Client: The target is a phage XkdN-like protein: MSKLSAFLHPVTTSEEKEVVISNRFQDESGQPVPFKIRALTQEENDAITRQATRRRKEGGQTIEQLDSVDFTRRMVVAATVEPDFSSKELCDGCGVLDPLLVPGKLLLSGEYARLVKEITKLSGFAEQEDEVKN

The starting nanobody, numbered sequentially, is: QVQLVESGGGMVQPGGSLRLSCAASGFTISDYDMSWVRRAPGKGPEWVSYIFNFANLAIYADSVKGRFTISRDNAKNTLYLQMNSLKPEDTALYYCARVAGPFTSELGYWGQGTQVTVSS

Backbone model:
């Protein structure tokens, strides 16, 4: 049998992970409610990049500009399974119509940064490493 | 005093390769998002590639995806752009850029640029 079969049947690892992003969100018993996040595929990353890329014409030529803040918002909303940032309840509770704005309204800056890092780690991106000096 | 110095540009035939370097000083490149931006003749600046400070997550404009690779070497405090399968439309002045601060997508610091010319 060819080695190609290994690529058709990868060893299943959890593509979802529960992580406590903040102790500010508690259930009725006072326990922190974890976020559930999922890994993003390269296809999803490409689609999000495209959605966050602005195009305008200058001199009859198209130029592209990235909105990296918009990219990060789209990544966070797409990769977070619970809470569902697209839910009407969360959007209404945060006073916004656009789900992309919910995480920034809901989370403190450090919590937002933690969520982003957990998503990228789960998606297989290495954290940056400090070099050890001799 | 933030400084960014690009190098590695030159003339190359279509299908060729170049590697651009950006030496950074006055800050640690792993602390900030970094980008490559280009300005073709008669055009405004166009985003080429972006690398996030929180991970080795890199994203690319559609026009260069699959051909260009952004990377950084934190020990040398240097950002790179490997450019393969170059086309005449890649001809531009290429700038290394850093975001203005840790919580914005706006680019606030730029180098002088390095010229890439792709022609037969």

Consultant: All structures and binding effects discussed here are predicted by computer rather than measured in a laboratory.

Client: The first candidate is F54->W + L57->V + I59->F, in the binder's CDR2 loop. F54 rests against target V116, K117 and T120, L57 against target F71 and F125, and I59 against target T49, L66 and F71.

Consultant: It is predicted to bind far more weakly than the start, with no reliable placement on the target. Resizing three hydrophobic side chains probably spoils the fit, though their effects cannot be separated.

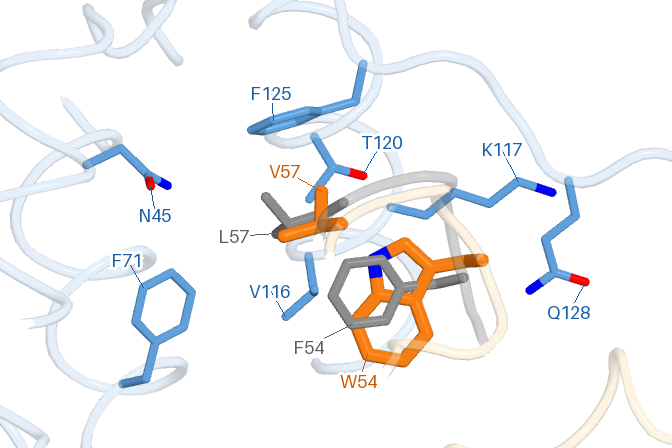
F54->W and L57->V near target F71, V116 and F125, with old side chains gray, new ones orange and target residues blue. Each close-up shows one of several predicted models, with close polar atoms joined by dashes; the text follows the consensus of the predictions, so the two can differ.

Client: What about N56->F? The backbone of N56 hydrogen-bonds to that of target A126.

Consultant: Predicted affinity is about the same, so the start remains the current lead. F56 trades that bond for contact with target E127 and Q128, and the binder shifts, forming framework hydrogen bonds to target Q61, T62 and E64. Gains and losses may cancel.

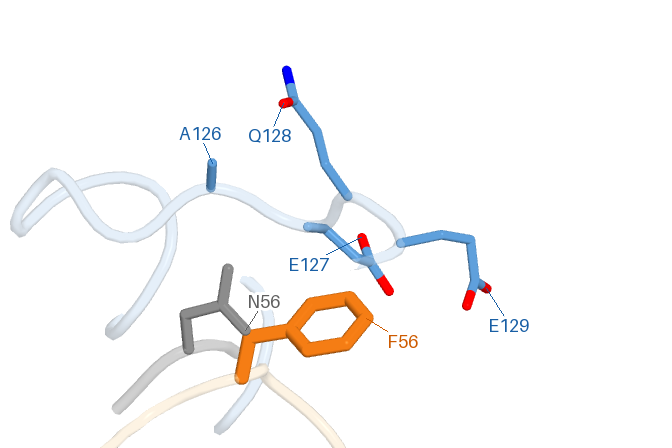
N56->F beside target A126, E127 and Q128.

Client: And S30->K + F54->V? In CDR1, the S30 backbone bonds to target Q128, while F54 covers target V116, K117 and T120.

Consultant: This candidate ranks lower. K30 finds no steady partner, and V54 reaches only target K117. Valine is probably too short to cover that stretch of helix.

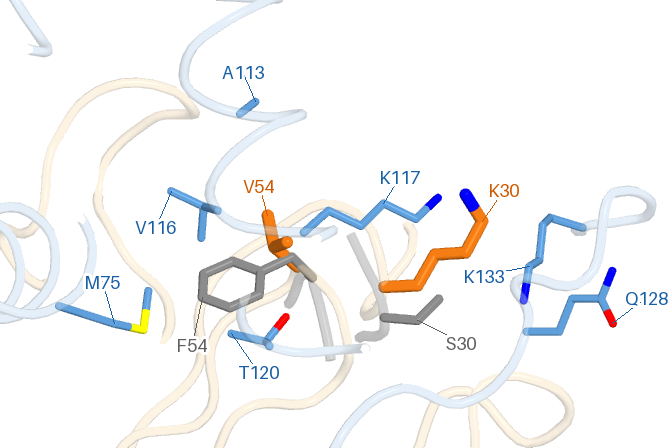
S30->K and F54->V with target V116, K117, T120 and Q128.

Client: Next is F52->T + I59->K. F52 lies against target S68 and F71, and I59 against target T49, L66 and F71.

Consultant: Predicted affinity is far lower, and no dependable binding arrangement emerges. Removing an aromatic ring and bringing a charge onto a largely hydrophobic patch could each be costly.

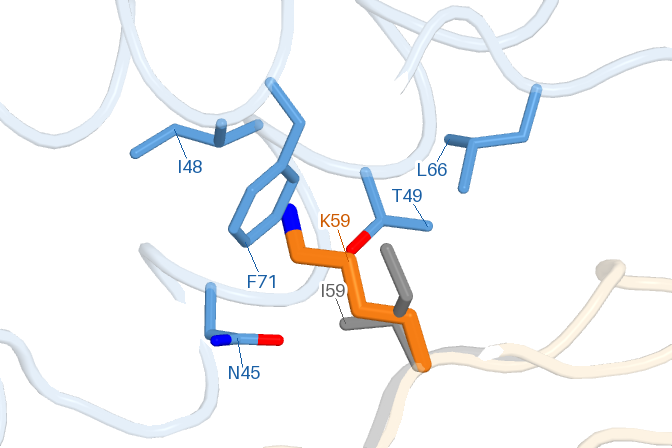
I59->K, laid onto the earlier design's pose, near target T49, L66 and F71.

Client: How does F52->W + T104->V + S105->Y fare? F52 meets target S68 and F71. In CDR3, T104 grazes target V69, and S105 contacts target S68 and V69.

Consultant: It is expected to reduce affinity sharply. The binder cannot be placed with confidence. Larger rings may crowd the target helix, but no single edit can be blamed.

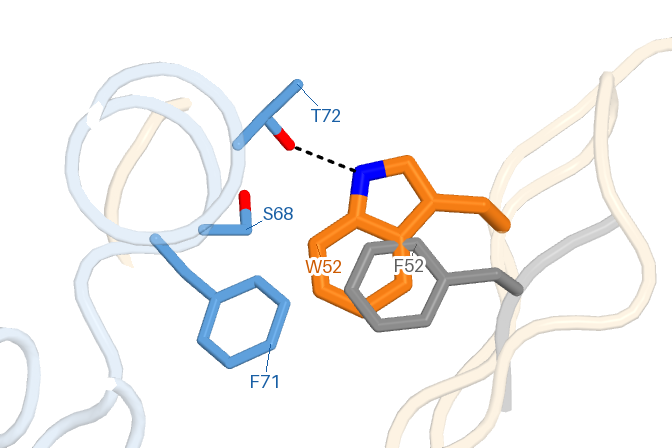
F52->W beside target S68, F71 and T72.

Client: What if F52->I alone replaces the ring against target S68 and F71?

Consultant: That is predicted to bind far more weakly, again without a trustworthy pose. Isoleucine is still hydrophobic, so the size and flat shape of phenylalanine seem to matter.

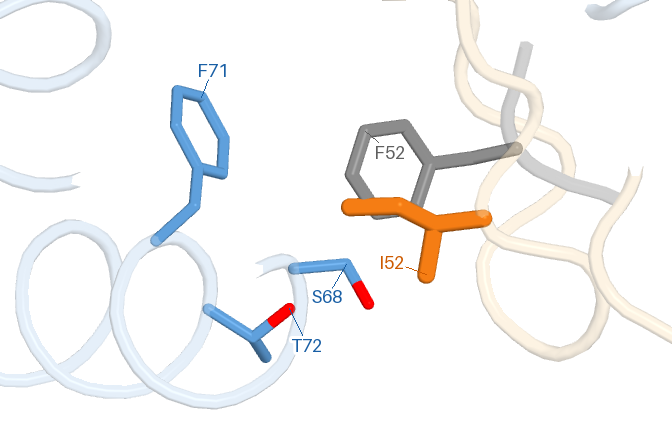
F52->I with target S68, F71 and T72.

Client: And F54->V by itself, at the contact with target V116, K117 and T120?

Consultant: Predicted affinity is lower. Of those three, V54 keeps only K117, and binder Y50 loses its hydrogen bond to target S68. New contacts elsewhere apparently cannot make up for the missing ring.

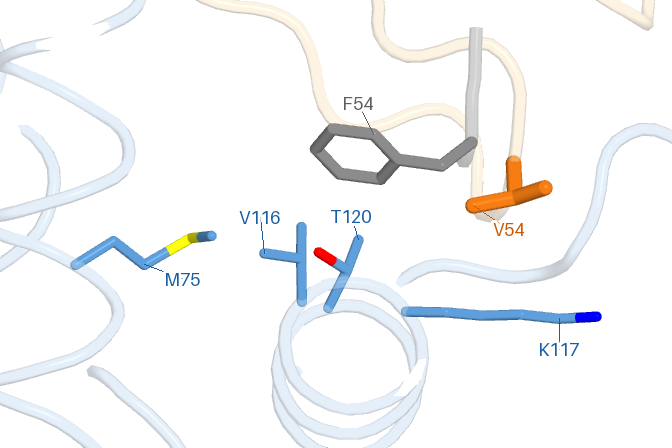
F54->V facing target V116, K117 and T120.

Client: F52->G removes the side chain that meets target S68 and F71. What happens?

Consultant: The candidate ranks far lower, and its position on the target is uncertain. Glycine probably leaves a gap and makes the loop more flexible.

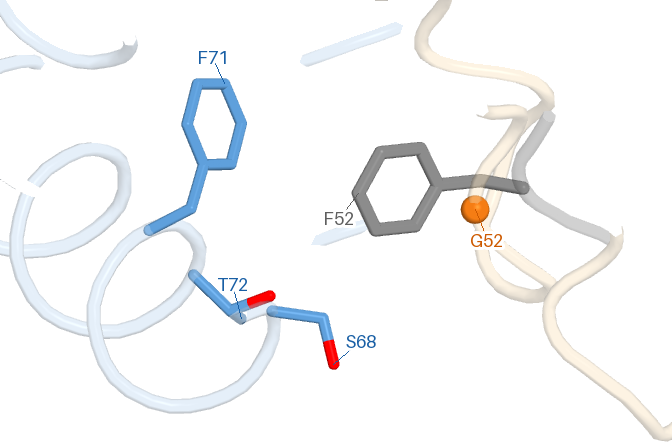
F52->G near target S68, F71 and T72.

Client: Consider S30->E + F54->Y. S30 has its backbone bond to target Q128, and F54 its contacts with target V116, K117 and T120.

Consultant: Predicted affinity is essentially unchanged, so neither edit is kept. Y54 retains those contacts, reaches target M75 and hydrogen-bonds to target T72. However, binder positions 30 and 53 lose their backbone bonds to target Q128, which may offset the gain.

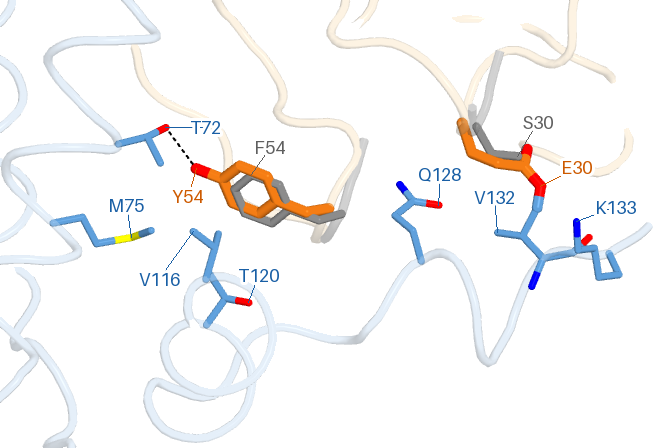
S30->E and F54->Y with target T72, M75, Q128 and V132.

Client: What about F54->Y + N56->V? F54 sits on that same helix, and N56 pairs with the backbone of target A126.

Consultant: This is predicted to bind more tightly and becomes the current lead. Y54 again bonds to target T72 and touches target M75, while V56 keeps the backbone bond and also nestles against target A126. A hydroxyl anchor and extra packing plausibly both help, though neither edit is tested alone.

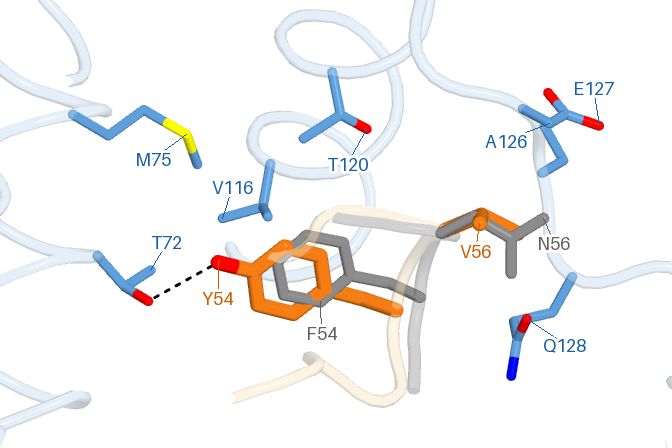
F54->Y and N56->V with target T72, M75 and A126.

Client: From there, take F52->A + F103->L + E106->Q. F52 contacts target S68 and F71, while F103 and E106 only brush target V69 and Q65, respectively.

Consultant: It ranks far lower, with no convincing docked arrangement. Losing the F52 ring is the likely cause, given the single edits there, but the CDR3 edits may contribute.

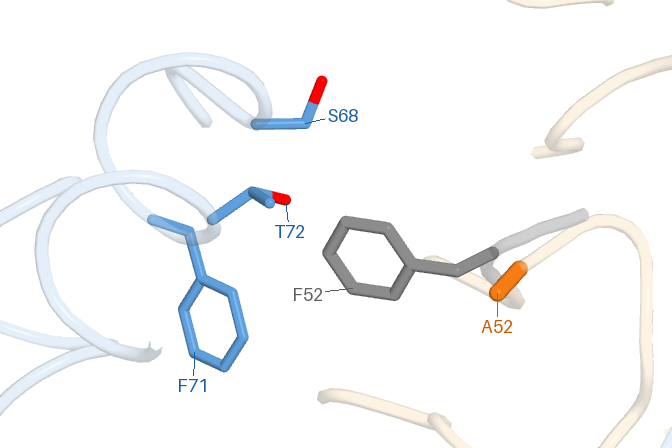
F52->A, laid onto the earlier design's pose, beside target S68, F71 and T72.

Client: And Y50->H? Y50 leans on target L66 and S68, hydrogen-bonding to the latter.

Consultant: The edit is expected to enhance affinity and joins the current lead. H50 touches both residues without the hydrogen bond. A smaller ring may fit more comfortably, but the contacts do not explain the gain.

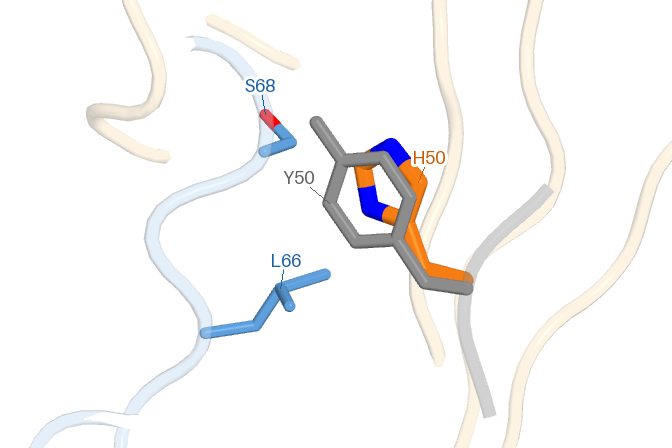
Y50->H beside target L66 and S68.

Client: What does T104->V do alone? T104 just skims target S68 and V69.

Consultant: Predicted affinity is lower. V104 only brushes target L66, and neighboring binder S105 loses its hydrogen bond to target D67 and its packing against target D67 and S68. Swapping a hydroxyl for a methyl may shift CDR3.

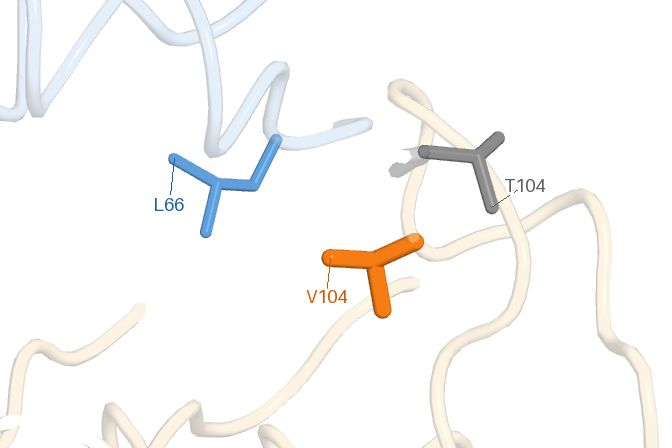
T104->V near target L66, with the old binder laid onto the new pose.

Client: Next comes N53->D + L57->F + F103->G. N53 grazes target Q128, L57 rests on target F71 and F125, and F103 lightly touches target V69.

Consultant: This candidate ranks higher, and all three edits enter the current lead. F57 keeps both aromatic partners and adds target N45. Target Q128 gains hydrogen bonds with binder R72 and the backbones of S30 and D53, while G103 stays peripheral. Fuller packing and those bonds may both help, but the credit cannot be divided.

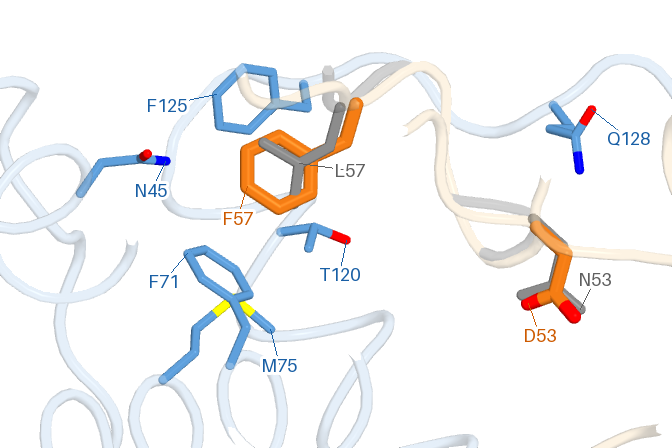
L57->F and N53->D with target N45, F71, F125 and Q128.

Client: How about V56->N + F57->A? V56 contacts target A126 and Q128, and F57 target N45, F71 and F125.

Consultant: The result is predicted to bind more weakly. N56 retains just the backbone bond to target A126, and A57 reaches only target F125. Thinner packing is the likely cost.

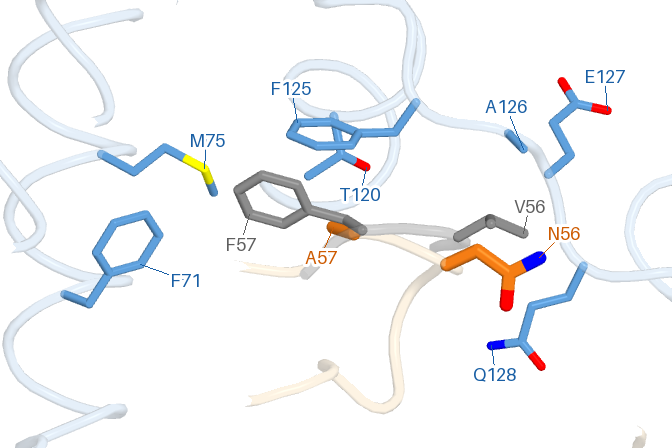
V56->N and F57->A near target F71, F125 and A126.

Client: H50->Y + Y54->F + V56->N restores three starting residues. H50 touches target L66 and S68, Y54 bonds to target T72 and spans two helices, and V56 meets target A126 and Q128.

Consultant: Predicted affinity is far lower. Y50 regains its bond to target S68, but F54 loses target T72 and M75, and N56 keeps only its backbone bond. This suggests that the three replaced residues matter as a group.

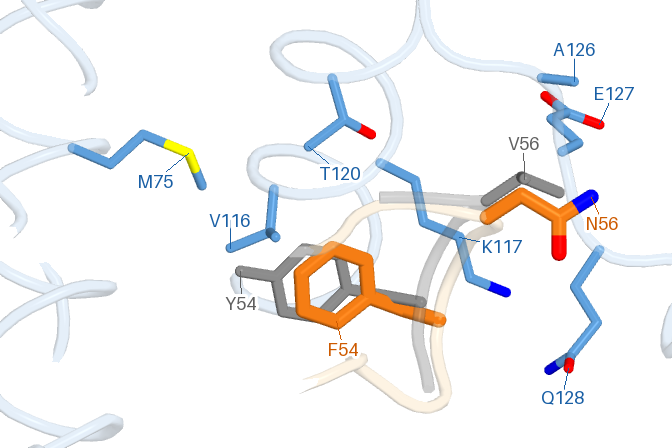
Y54->F and V56->N with target M75, T120, A126 and Q128.

Client: And I59->F alone? I59 sits among target T49, L66 and F71.

Consultant: It is expected to reduce affinity greatly, and no credible pose remains. The space that accommodates isoleucine is probably too tight for a ring.

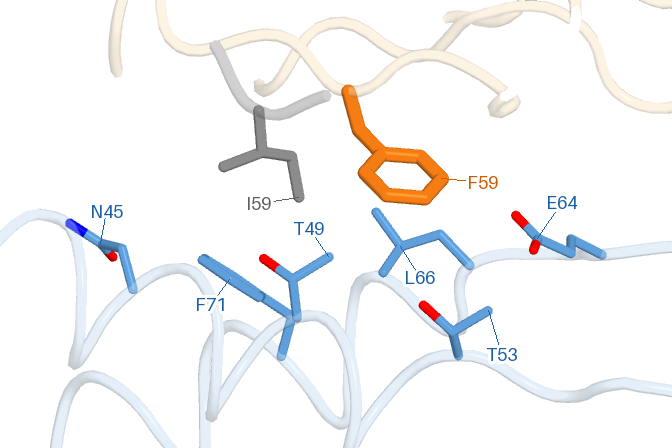
I59->F amid target T49, L66 and F71.

Client: What about A55->G? A55 rests against target T120.

Consultant: It ranks lower. G55 gives up that contact and merely grazes target E127, while binder S30 and D53 lose their bonds to target Q128. The alanine methyl may both fill space and steady the loop.

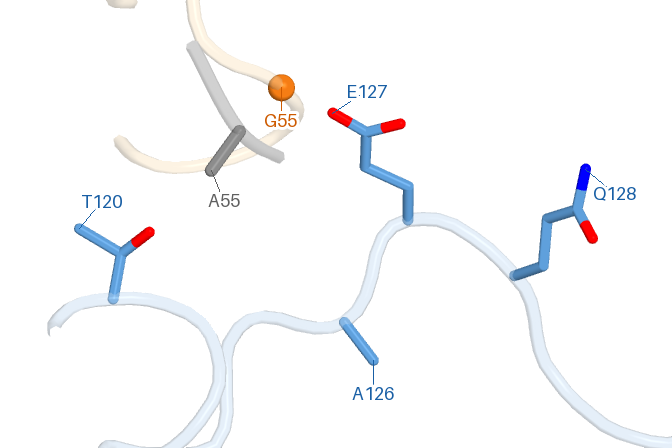
A55->G near target T120, E127 and Q128.

Client: Which design ranks highest overall?

Consultant: The one carrying Y50->H + N53->D + F54->Y + N56->V + L57->F + F103->G. It has a confidently modelled interface and is predicted to bind far more tightly than the start: QVQLVESGGGMVQPGGSLRLSCAASGFTISDYDMSWVRRAPGKGPEWVSHIFDYAVFAIYADSVKGRFTISRDNAKNTLYLQMNSLKPEDTALYYCARVAGPGTSELGYWGQGTQVTVSS

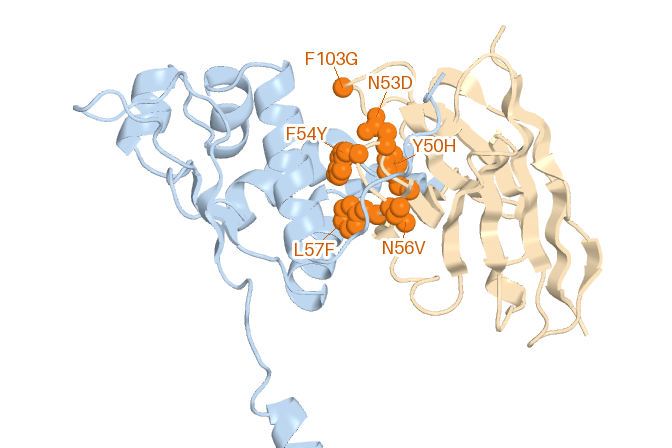
The whole final complex, with the target pale blue, the binder pale orange and side chains that differ from the start as orange spheres.

Client: What does this target want from a binder?

Consultant: The predictions favor a closely fitted CDR2. Around target F71, that means phenylalanine at binder positions 52 and 57 and isoleucine at 59. They also favor histidine at 50, a tyrosine at 54 that bonds to target T72, alanine at 55 and valine at 56, although the evidence for Y54, V56 and F57 comes from combined edits.

Around this core, binder W47 lies along the target strand from E64 to L66, and binder D62 and K65 form salt bridges with target R50 and D46, though no edit tests these. Binder S30, D53 and R72 hold target Q128, and binder S105 bonds to target D67.

The predictions argue against replacing F52, putting a ring or probably a charge at 59, shrinking 54, 55 or probably 57, and using valine at 104.